# Side-chain changes in a minibinder against an LprI-like protein

The target is the lysozyme inhibitor LprI-like N-terminal domain-containing protein.

Target sequence: MKATILSGLMVLAMPALAFSKDKCADAMDQATMNECANVAFKKSDSQLNELYKKIETRLSDNTDTKKLLAQAQRAWIKFRDAECDFQRSASAGGSVMPMIISMCMDGMTQSRIKDLQNYLNCKEGDMSCPVPSAN

Starting binder sequence: MTKYEKLSMMLPPGKVKRILDEIRDIVAKKLGEREGKKTADIIEMFLRFLVKNGLVETPEELLEVAEKFKEEIKKKYG

Here is the predicted structure of the unmutated complex.
């Protein structure tokens, strides 16, 4: 049986590109504002995951340090989720709550991105940095 | 300097605040002071998010978005 053309095509009509600069600047309803914030978080989360993988690769010959990286990242994720649950509690279960969660998650993720970028840019010989320089 | 800090320095003080105060007042007349404040705070949060993420890049764009919010609030509660 053919899936209705409406169902298949409608799912594909909402790509991440639909939440470009112009669409979010024109957002006038809570649902669109929520989705704009969600897209921003998904973008920063993807960037964080890319940076994490780069650090993992530089640590491929140092299994103990790689385990410490994973432990630190898991602890940070738990902190991020708990902090954003704390911050959203004031929204009283309203339609704004998804926007507050996404903005909180995005803000904390952007801060962590800067931390991981700093690790990738450690000076040669810096004993306080656990990530080796790129060759 | 952040884009938000640069944008704030380029605008005369209080233009966005004046628009948010007008939104607060419109909603408050219909739904009470608590709802007026809540609505203005939500819109301010979103405006700051747009600037922080580069989705609004000029003072003129920011004011334009704020004015659009005011017009939608007038339609809903006016």
């Amino acid at each position: 049986m053919k899936a209705t053309i409406l169902s298949g095509l409608m799912v594909l009509a909402m790509p991440a590109l639909a939440f470009s600069k112009d669409k979010c600047a024109d957002a006038m309803d809570q649902a669109t504002m929520n989705e704009c914030a969600n897209v921003a978080f998904k973008k920063s989360d993807s960037q964080l995951n890319e940076l994490y993988k780069k650090i993992e690769t530089r640590l491929s010959d140092n299994t103990d340090t790689k385990k410490l990286l994973a432990q630190a990242q898991r602890a940070w994720i738990k902190f991020r989720d708990a902090e954003c649950d704390f911050q959203r509690s004031a929204s009283a279960g309203g339609s704004v709550m998804p926007m507050i969660i996404s903005m909180c998650m995005d803000g904390m993720t952007q801060s962590r991105i800067k931390d991981l970028q700093n690790y990738l840019n450690c000076k040669e010989g810096d004993m306080s940095c656990p990530v080796p320089s790129a060759n | 300097m952040t884009k938000y800090e640069k944008l704030s320095m380029m605008l005369p003080p209080g233009k966005v605040k004046r628009i948010l105060d007008e939104i607060r007042d419109i909603v408050a007349k219909k739904l009470g002071e608590r709802e007026g404040k809540k609505t203005a705070d939500i819109i301010e949060m979103f405006l700051r998010f747009l600037v922080k993420n580069g989705l609004v890049e000029t003072p003129e764009e920011l004011l334009e978005v704020a004015e659009k919010f005011k017009e939608e609030i007038k339609k809903k509660y006016g």

All structures and all shifts in binding described here are computed predictions, and none has been checked by measurement.

## Round 1: L50Y

Leu50, in the binder's third helix, rests against the target's Cys24 and Ala25. In the L50Y variant, the association with the target is predicted to be weaker than in the starting design, which remains the current lead.

Tyr50 keeps both contacts and adds a hydrogen bond to the Cys24 backbone, but binder Leu55 loses Cys24 and binder Lys68 loses the target's Met28. The larger ring probably disturbs the fit more than its hydrogen bond repays.

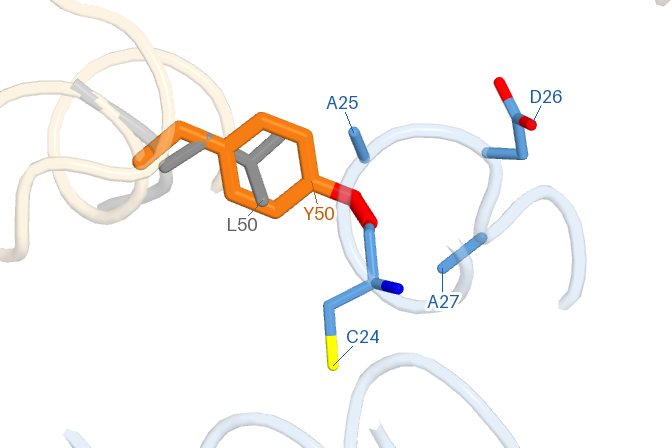
L50Y beside Cys24, Ala25, Asp26 and Ala27, with the old side chain in gray, the new one in orange and target residues in blue. Dashes in these pictures mark polar contacts in a single prediction; the text follows the consensus of the predictions, so the two can differ.

## Round 2: F69H

Phe69, in the binder's fourth helix, lies against the target's Met28 and Met33. A change to a smaller, polar ring, F69H, is predicted to strengthen binding.

His69 gives up Met33, keeps Met28 and forms a hydrogen bond to the backbone of the target's Ala27. Histidine may suit this spot because it offers both a flat face to methionine and a polar partner to the backbone. This variant becomes the current lead.

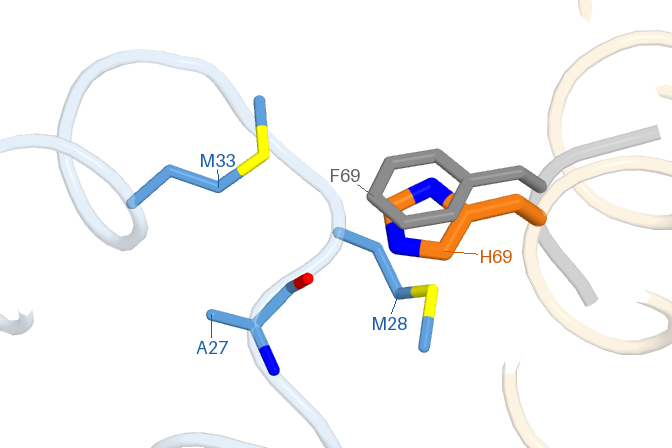
F69H with target residues Ala27, Met28 and Met33.

## Round 3: F46V

Phe46, in the binder's third helix, contacts the target's Ala27, Met33 and Cys36. It seems from the prediction that the F46V variant binds far less strongly than the current lead.

Val46 reaches only the target's Met99. Binder Phe49 also loses Cys36, Leu50 loses the target's Cys24, and His69 loses its hydrogen bond. A short, branched side chain probably cannot fill the ring's space, which unsettles its neighbors. Phe46 stays.

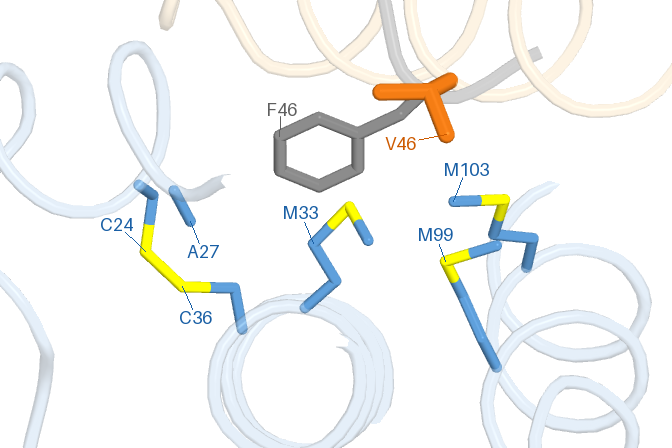
F46V among target residues Ala27, Met33, Cys36 and Met99.

## Round 4: E61T

In the current lead, Glu61 of the fourth helix only grazes the target's Lys21. The predicted effect of E61T on binding is neutral.

Thr61 makes no lasting contact with the target. Removing the negative charge probably costs little because the interaction is already marginal in this design. The change is not kept.

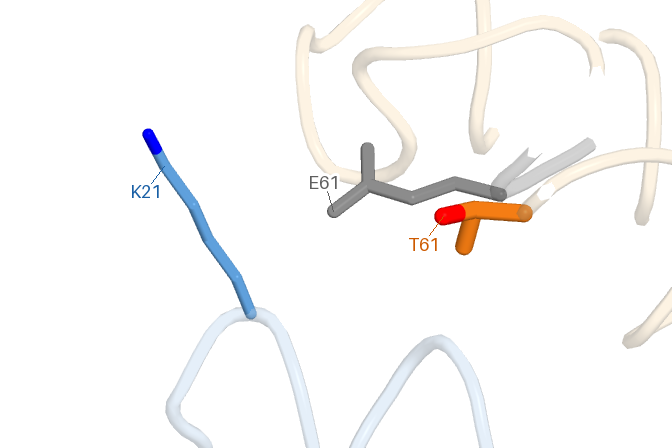
E61T near target residue Lys21.

## Round 5: I42V

Ile42, in the binder's third helix, sits against the target's Val96. In the I42V variant, the modelled association is about as strong as in the current lead.

Val42 still meets Val96, so a slightly shorter hydrophobic side chain appears sufficient. The lead retains Ile42.

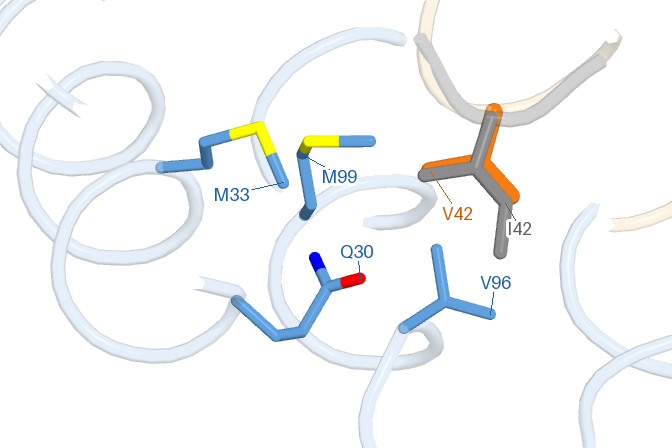
I42V with target residues Gln30, Met33, Val96 and Met99.

## Round 6: I42A+F46Y+H69R

Binder Ile42 touches the target's Val96, and Phe46 covers its Ala27, Met33 and Cys36. Binder His69 bonds to the Ala27 backbone and leans on Met28. The triple change I42A+F46Y+H69R is predicted to weaken binding greatly.

Tyr46 hydrogen-bonds to the target's Cys24 backbone and contacts Met33 and Met99, while Ala42 and Arg69 make only glancing contacts. Lost packing at 42 and 69 is a plausible cause, but the three effects cannot be separated. The lead is unchanged.

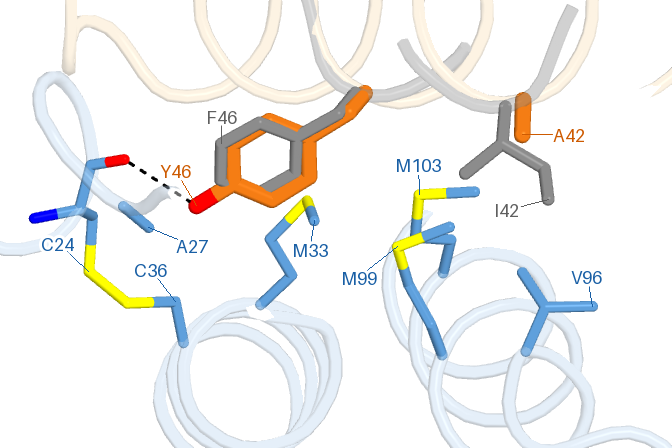
F46Y and I42A among target residues Cys24, Ala27, Met33, Val96 and Met99.

## Round 7: N53Q+L55Y+H69F

Binder Asn53, at the end of the third helix, hydrogen-bonds to the target's Asp106 and Gln110. Leu55, in the following loop, touches the target's Lys21, and His69 engages its Ala27 and Met28. The N53Q+L55Y+H69F variant appears, by computation, to bind about as strongly as the current lead.

Gln53 keeps Asp106 and trades Gln110 for the target's Ala40. Tyr55 spans the target's Lys21 and Cys24, Phe69 exchanges the backbone bond for Met33, and binder Met45 gains the target's Met99. The added packing may offset the reversal of round 2. Nothing is carried forward.

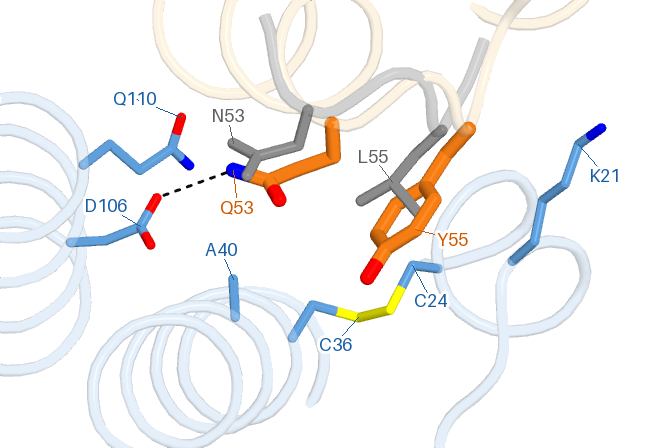
L55Y and N53Q with target residues Lys21, Cys24, Ala40, Asp106 and Gln110.

## Round 8: K52Q+E72H

Binder Lys52, in the third helix, brushes the target's Gly107, while Glu72, in the fourth, rests on the target's Met28. The computed effect of K52Q+E72H on binding is neutral.

Gln52 only skims the target's Gln110, His72 keeps Met28, and binder Glu57 loses its packing against the target's Lys21. Both new residues seem to do much the same work as the old ones. The lead stays as it is.

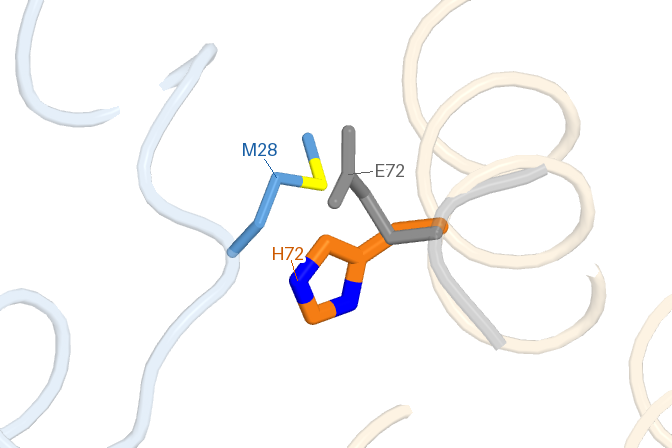
E72H beside target residue Met28.

## Round 9: F46Y+K52Q

Binder Phe46 lies on the target's Ala27, Met33 and Cys36, and Lys52 lightly touches its Gly107. In the F46Y+K52Q variant, the association is predicted to be stronger than in the current lead.

Tyr46 keeps Ala27 and Met33, loses Cys36 and hydrogen-bonds to the target's Cys24 backbone. Gln52 bonds to the target's Gln110, while binder Glu57 again loses its Lys21 packing. Tyrosine plausibly helps by preserving the ring while adding a polar anchor, although neither change is tested alone. The result also suggests that Tyr46 is not the main problem in round 6. Both changes enter the lead.

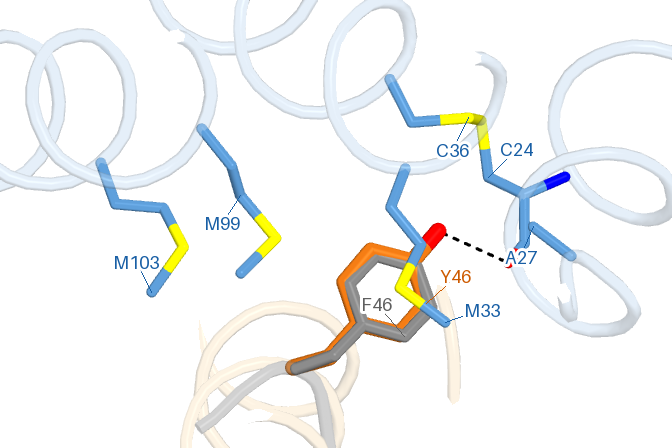
F46Y among target residues Cys24, Ala27, Met33 and Cys36.

## Round 10: N53K+G54W+L55V

Binder Asn53 bonds to the target's Asp106 and Gln110. In the binder's loop, Gly54 just reaches the target's Lys21 and Leu55 rests against it. It seems from the prediction that N53K+G54W+L55V binds far less strongly than the current lead.

The variant cannot be placed reliably on the target, so no contacts explain the result. Replacing a flexible glycine with bulky tryptophan might distort the turn, but the other changes could also contribute. All three are dropped.

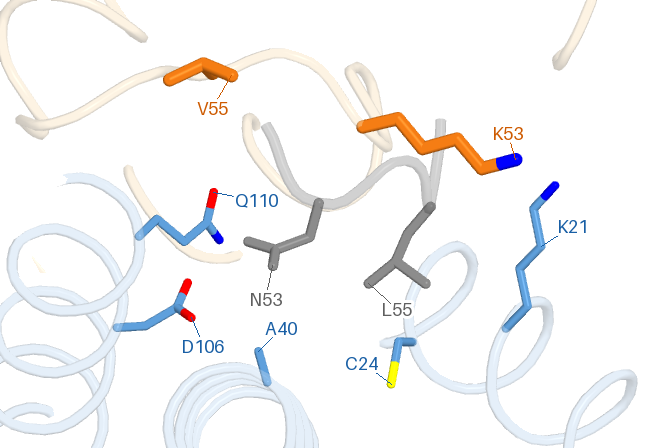
N53K and L55V, laid onto the earlier design's pose, with target residues Lys21, Cys24, Asp106 and Gln110.

## Round 11: N53Y

Here binder Asn53, the partner of the target's Asp106 and Gln110, changes alone. The predicted effect of N53Y on binding is strongly negative.

Tyr53 lies against the target's Ala40 but makes neither hydrogen bond, and binder Gln52 loses its bond to Gln110. A long, rigid ring probably cannot place its polar group where an amide can. The lead keeps Asn53.

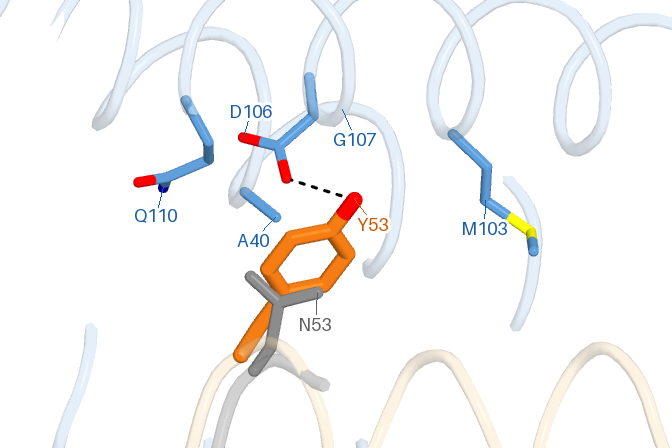
N53Y with target residues Ala40, Asp106 and Gln110.

## Round 12: G54A+L55M

The binder's loop meets the target's Lys21 faintly through Gly54 and more fully through Leu55. The paired loop change G54A+L55M is predicted to leave binding about as it is.

Ala54 has no persistent target contact, and Met55 lies on the target's Cys24 instead of Lys21. One modest contact apparently replaces another. Neither change is kept.

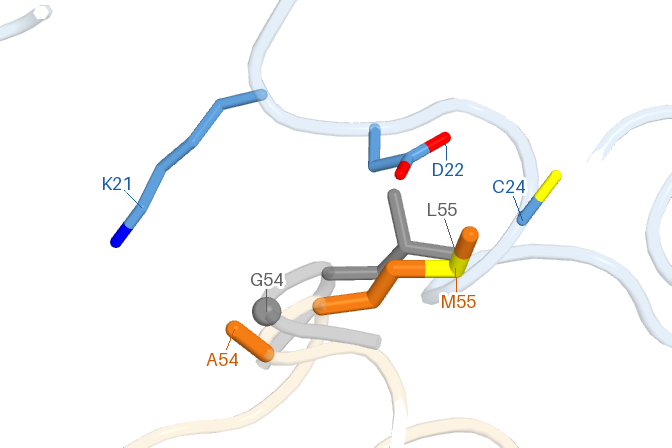
L55M and G54A near target residues Lys21, Asp22 and Cys24.

## Round 13: K15A+N53Q+E72H

Lys15, in the binder's second helix, has no stable target contact. Asn53 bonds to the target's Asp106 and Gln110, and Glu72 touches its Met28. The K15A+N53Q+E72H variant appears, by computation, to bind more strongly than the current lead.

Gln53 retains the Asp106 bond and adds packing on the target's Ala40, although neither it nor binder Gln52 now bonds to Gln110. His72 stays on Met28, and Ala15 makes no steady contact. Glutamine's extra methylene may let it combine packing with hydrogen bonding. However, N53Q and E72H each appear in an earlier neutral combination, so no single change earns the credit. All three enter the lead.

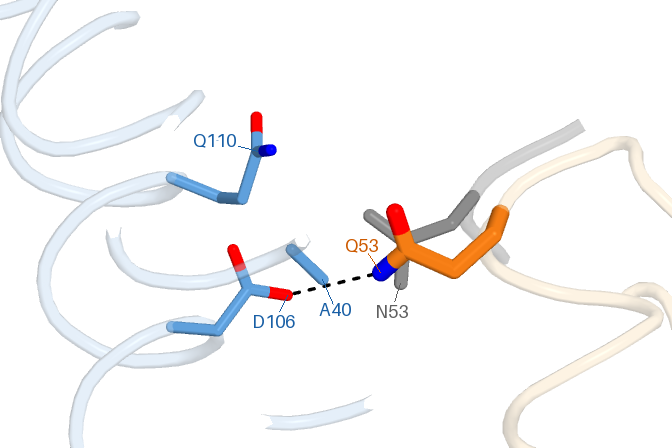
N53Q with target residues Ala40, Asp106 and Gln110.

## Round 14: F49Y

Phe49, in the binder's third helix, nestles among the target's Cys36, Ala37, Ala40 and Met103. In the F49Y variant, the modelled association is far weaker than in the current lead.

Tyr49 gains a hydrogen bond to the target's Asp106 but loses Cys36. Binder Tyr46 picks up the target's Met99, while Leu50 loses Cys24 and Glu61 loses the salt bridge it makes with the target's Lys21 in the lead. Accommodating a hydroxyl in this nonpolar patch probably shifts the binder. Phe49 stays.

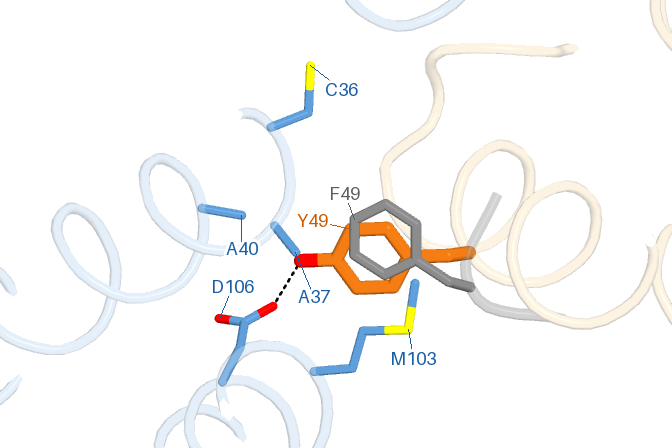
F49Y among target residues Cys36, Ala37, Ala40, Met103 and Asp106.

## Round 15: I42M+E61W+V65M

Binder Ile42 touches the target's Val96. In the fourth helix, Glu61 pairs with the target's Lys21 and Val65 grazes its Ala25. The move to larger side chains in I42M+E61W+V65M is predicted to weaken binding sharply.

No dependable bound arrangement emerges. Crowding and loss of the charge pair are possible causes, but there are no contacts to confirm either. The lead is unchanged.

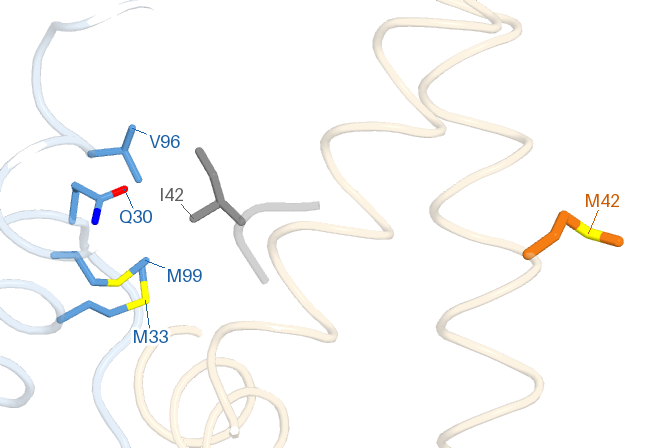
I42M, laid onto the earlier design's pose, with target residues Gln30, Met33, Val96 and Met99.

## Round 16: M45W+Y46L

Met45, in the binder's third helix, lies across the target's Met99, Ile100 and Met103. Tyr46 bonds to the target's Cys24 backbone and covers Ala27 and Met33. It seems from the prediction that M45W+Y46L binds much less strongly than the current lead.

The variant's position on the target is uncertain, so its contacts cannot be read. Losing the ring at 46 may hurt, as in round 3, and tryptophan may be too bulky to replace flexible methionine. Both changes are dropped.

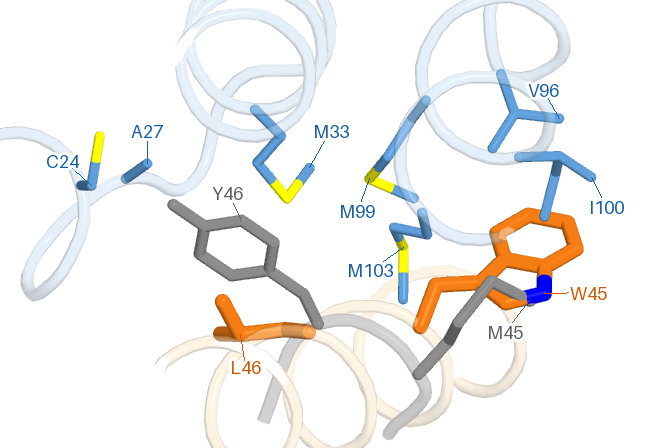
Y46L and M45W with target residues Cys24, Ala27, Met33, Met99, Ile100 and Met103.

## Round 17: F49I+E57Y

Binder Phe49 contacts the target's Cys36, Ala37, Ala40 and Met103, and Glu57, in the binder's loop, forms a salt bridge with the target's Lys21. The computed effect of F49I+E57Y on binding is strongly negative.

Ile49 touches the target's Ala37, Met99 and Met103, while Tyr57 makes no steady contact. Binder Tyr46 and Arg48 gain packing, but Gln53 loses its hydrogen bond, and Glu61 and Lys68 lose their salt bridges to the target's Lys21 and Asp26. The binder may settle differently at the expense of its polar contacts, and either change could be responsible. Neither is kept.

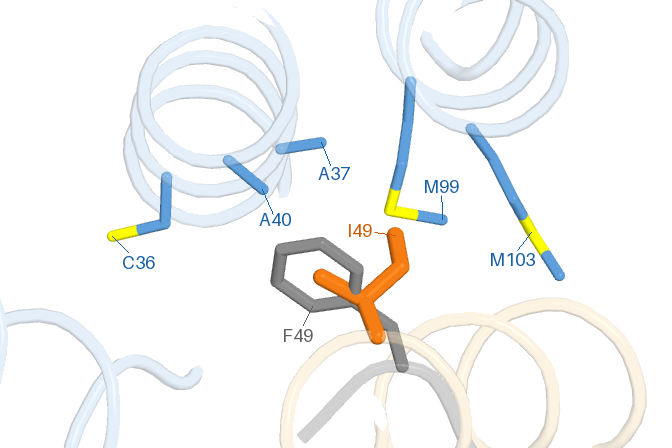
F49I among target residues Cys36, Ala37, Ala40, Met99 and Met103.

## The final design

The best design in the series is the lead from round 13. It carries K15A+F46Y+K52Q+N53Q+F69H+E72H, has a confidently modelled interface and is predicted to bind far more strongly than the start.

Final binder sequence: MTKYEKLSMMLPPGAVKRILDEIRDIVAKKLGEREGKKTADIIEMYLRFLVQQGLVETPEELLEVAEKHKEHIKKKYG

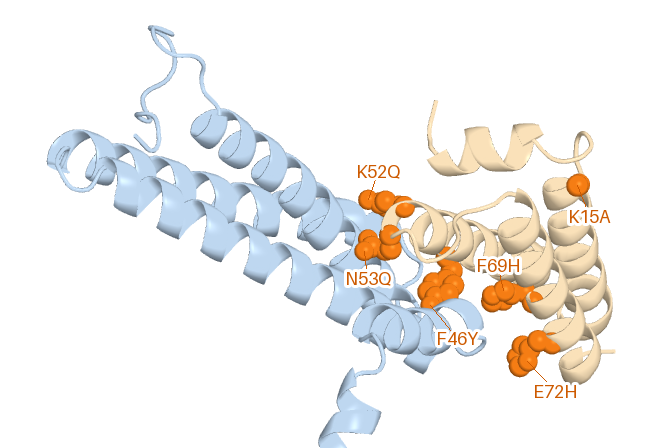
The final complex, with the target in pale blue, the binder in pale orange and side chains that differ from the start as orange spheres.

## What this target wants from a binder

The predictions favor a hydrophobic core on the binder's third helix, built around two rings. Position 49 suits phenylalanine, facing the target's Cys36, Ala37, Ala40 and Met103. Position 46 suits an aromatic residue, with tyrosine also reaching the target's Cys24 backbone. Binder Met45, Leu50 and either isoleucine or valine at 42 complete this surface.

Around the core, they favor an amide at 53 that bonds to the target's Asp106, and histidine at 69 beside its Met28, although the backbone bond seen in round 2 is not evident in the final model. Binder Glu57 and Glu61 pair with the target's Lys21, and Lys68 with its Asp26. Positions 52, 55, 61 and 72 appear to tolerate some variation.

The predictions disfavor replacing the rings at 46 or 49 with aliphatic side chains, and placing tyrosine at 49, 50 or 53. Every combination that introduces tryptophan also fares poorly, though none isolates it. A new hydrogen bond appears worthwhile only when the surrounding packing largely survives.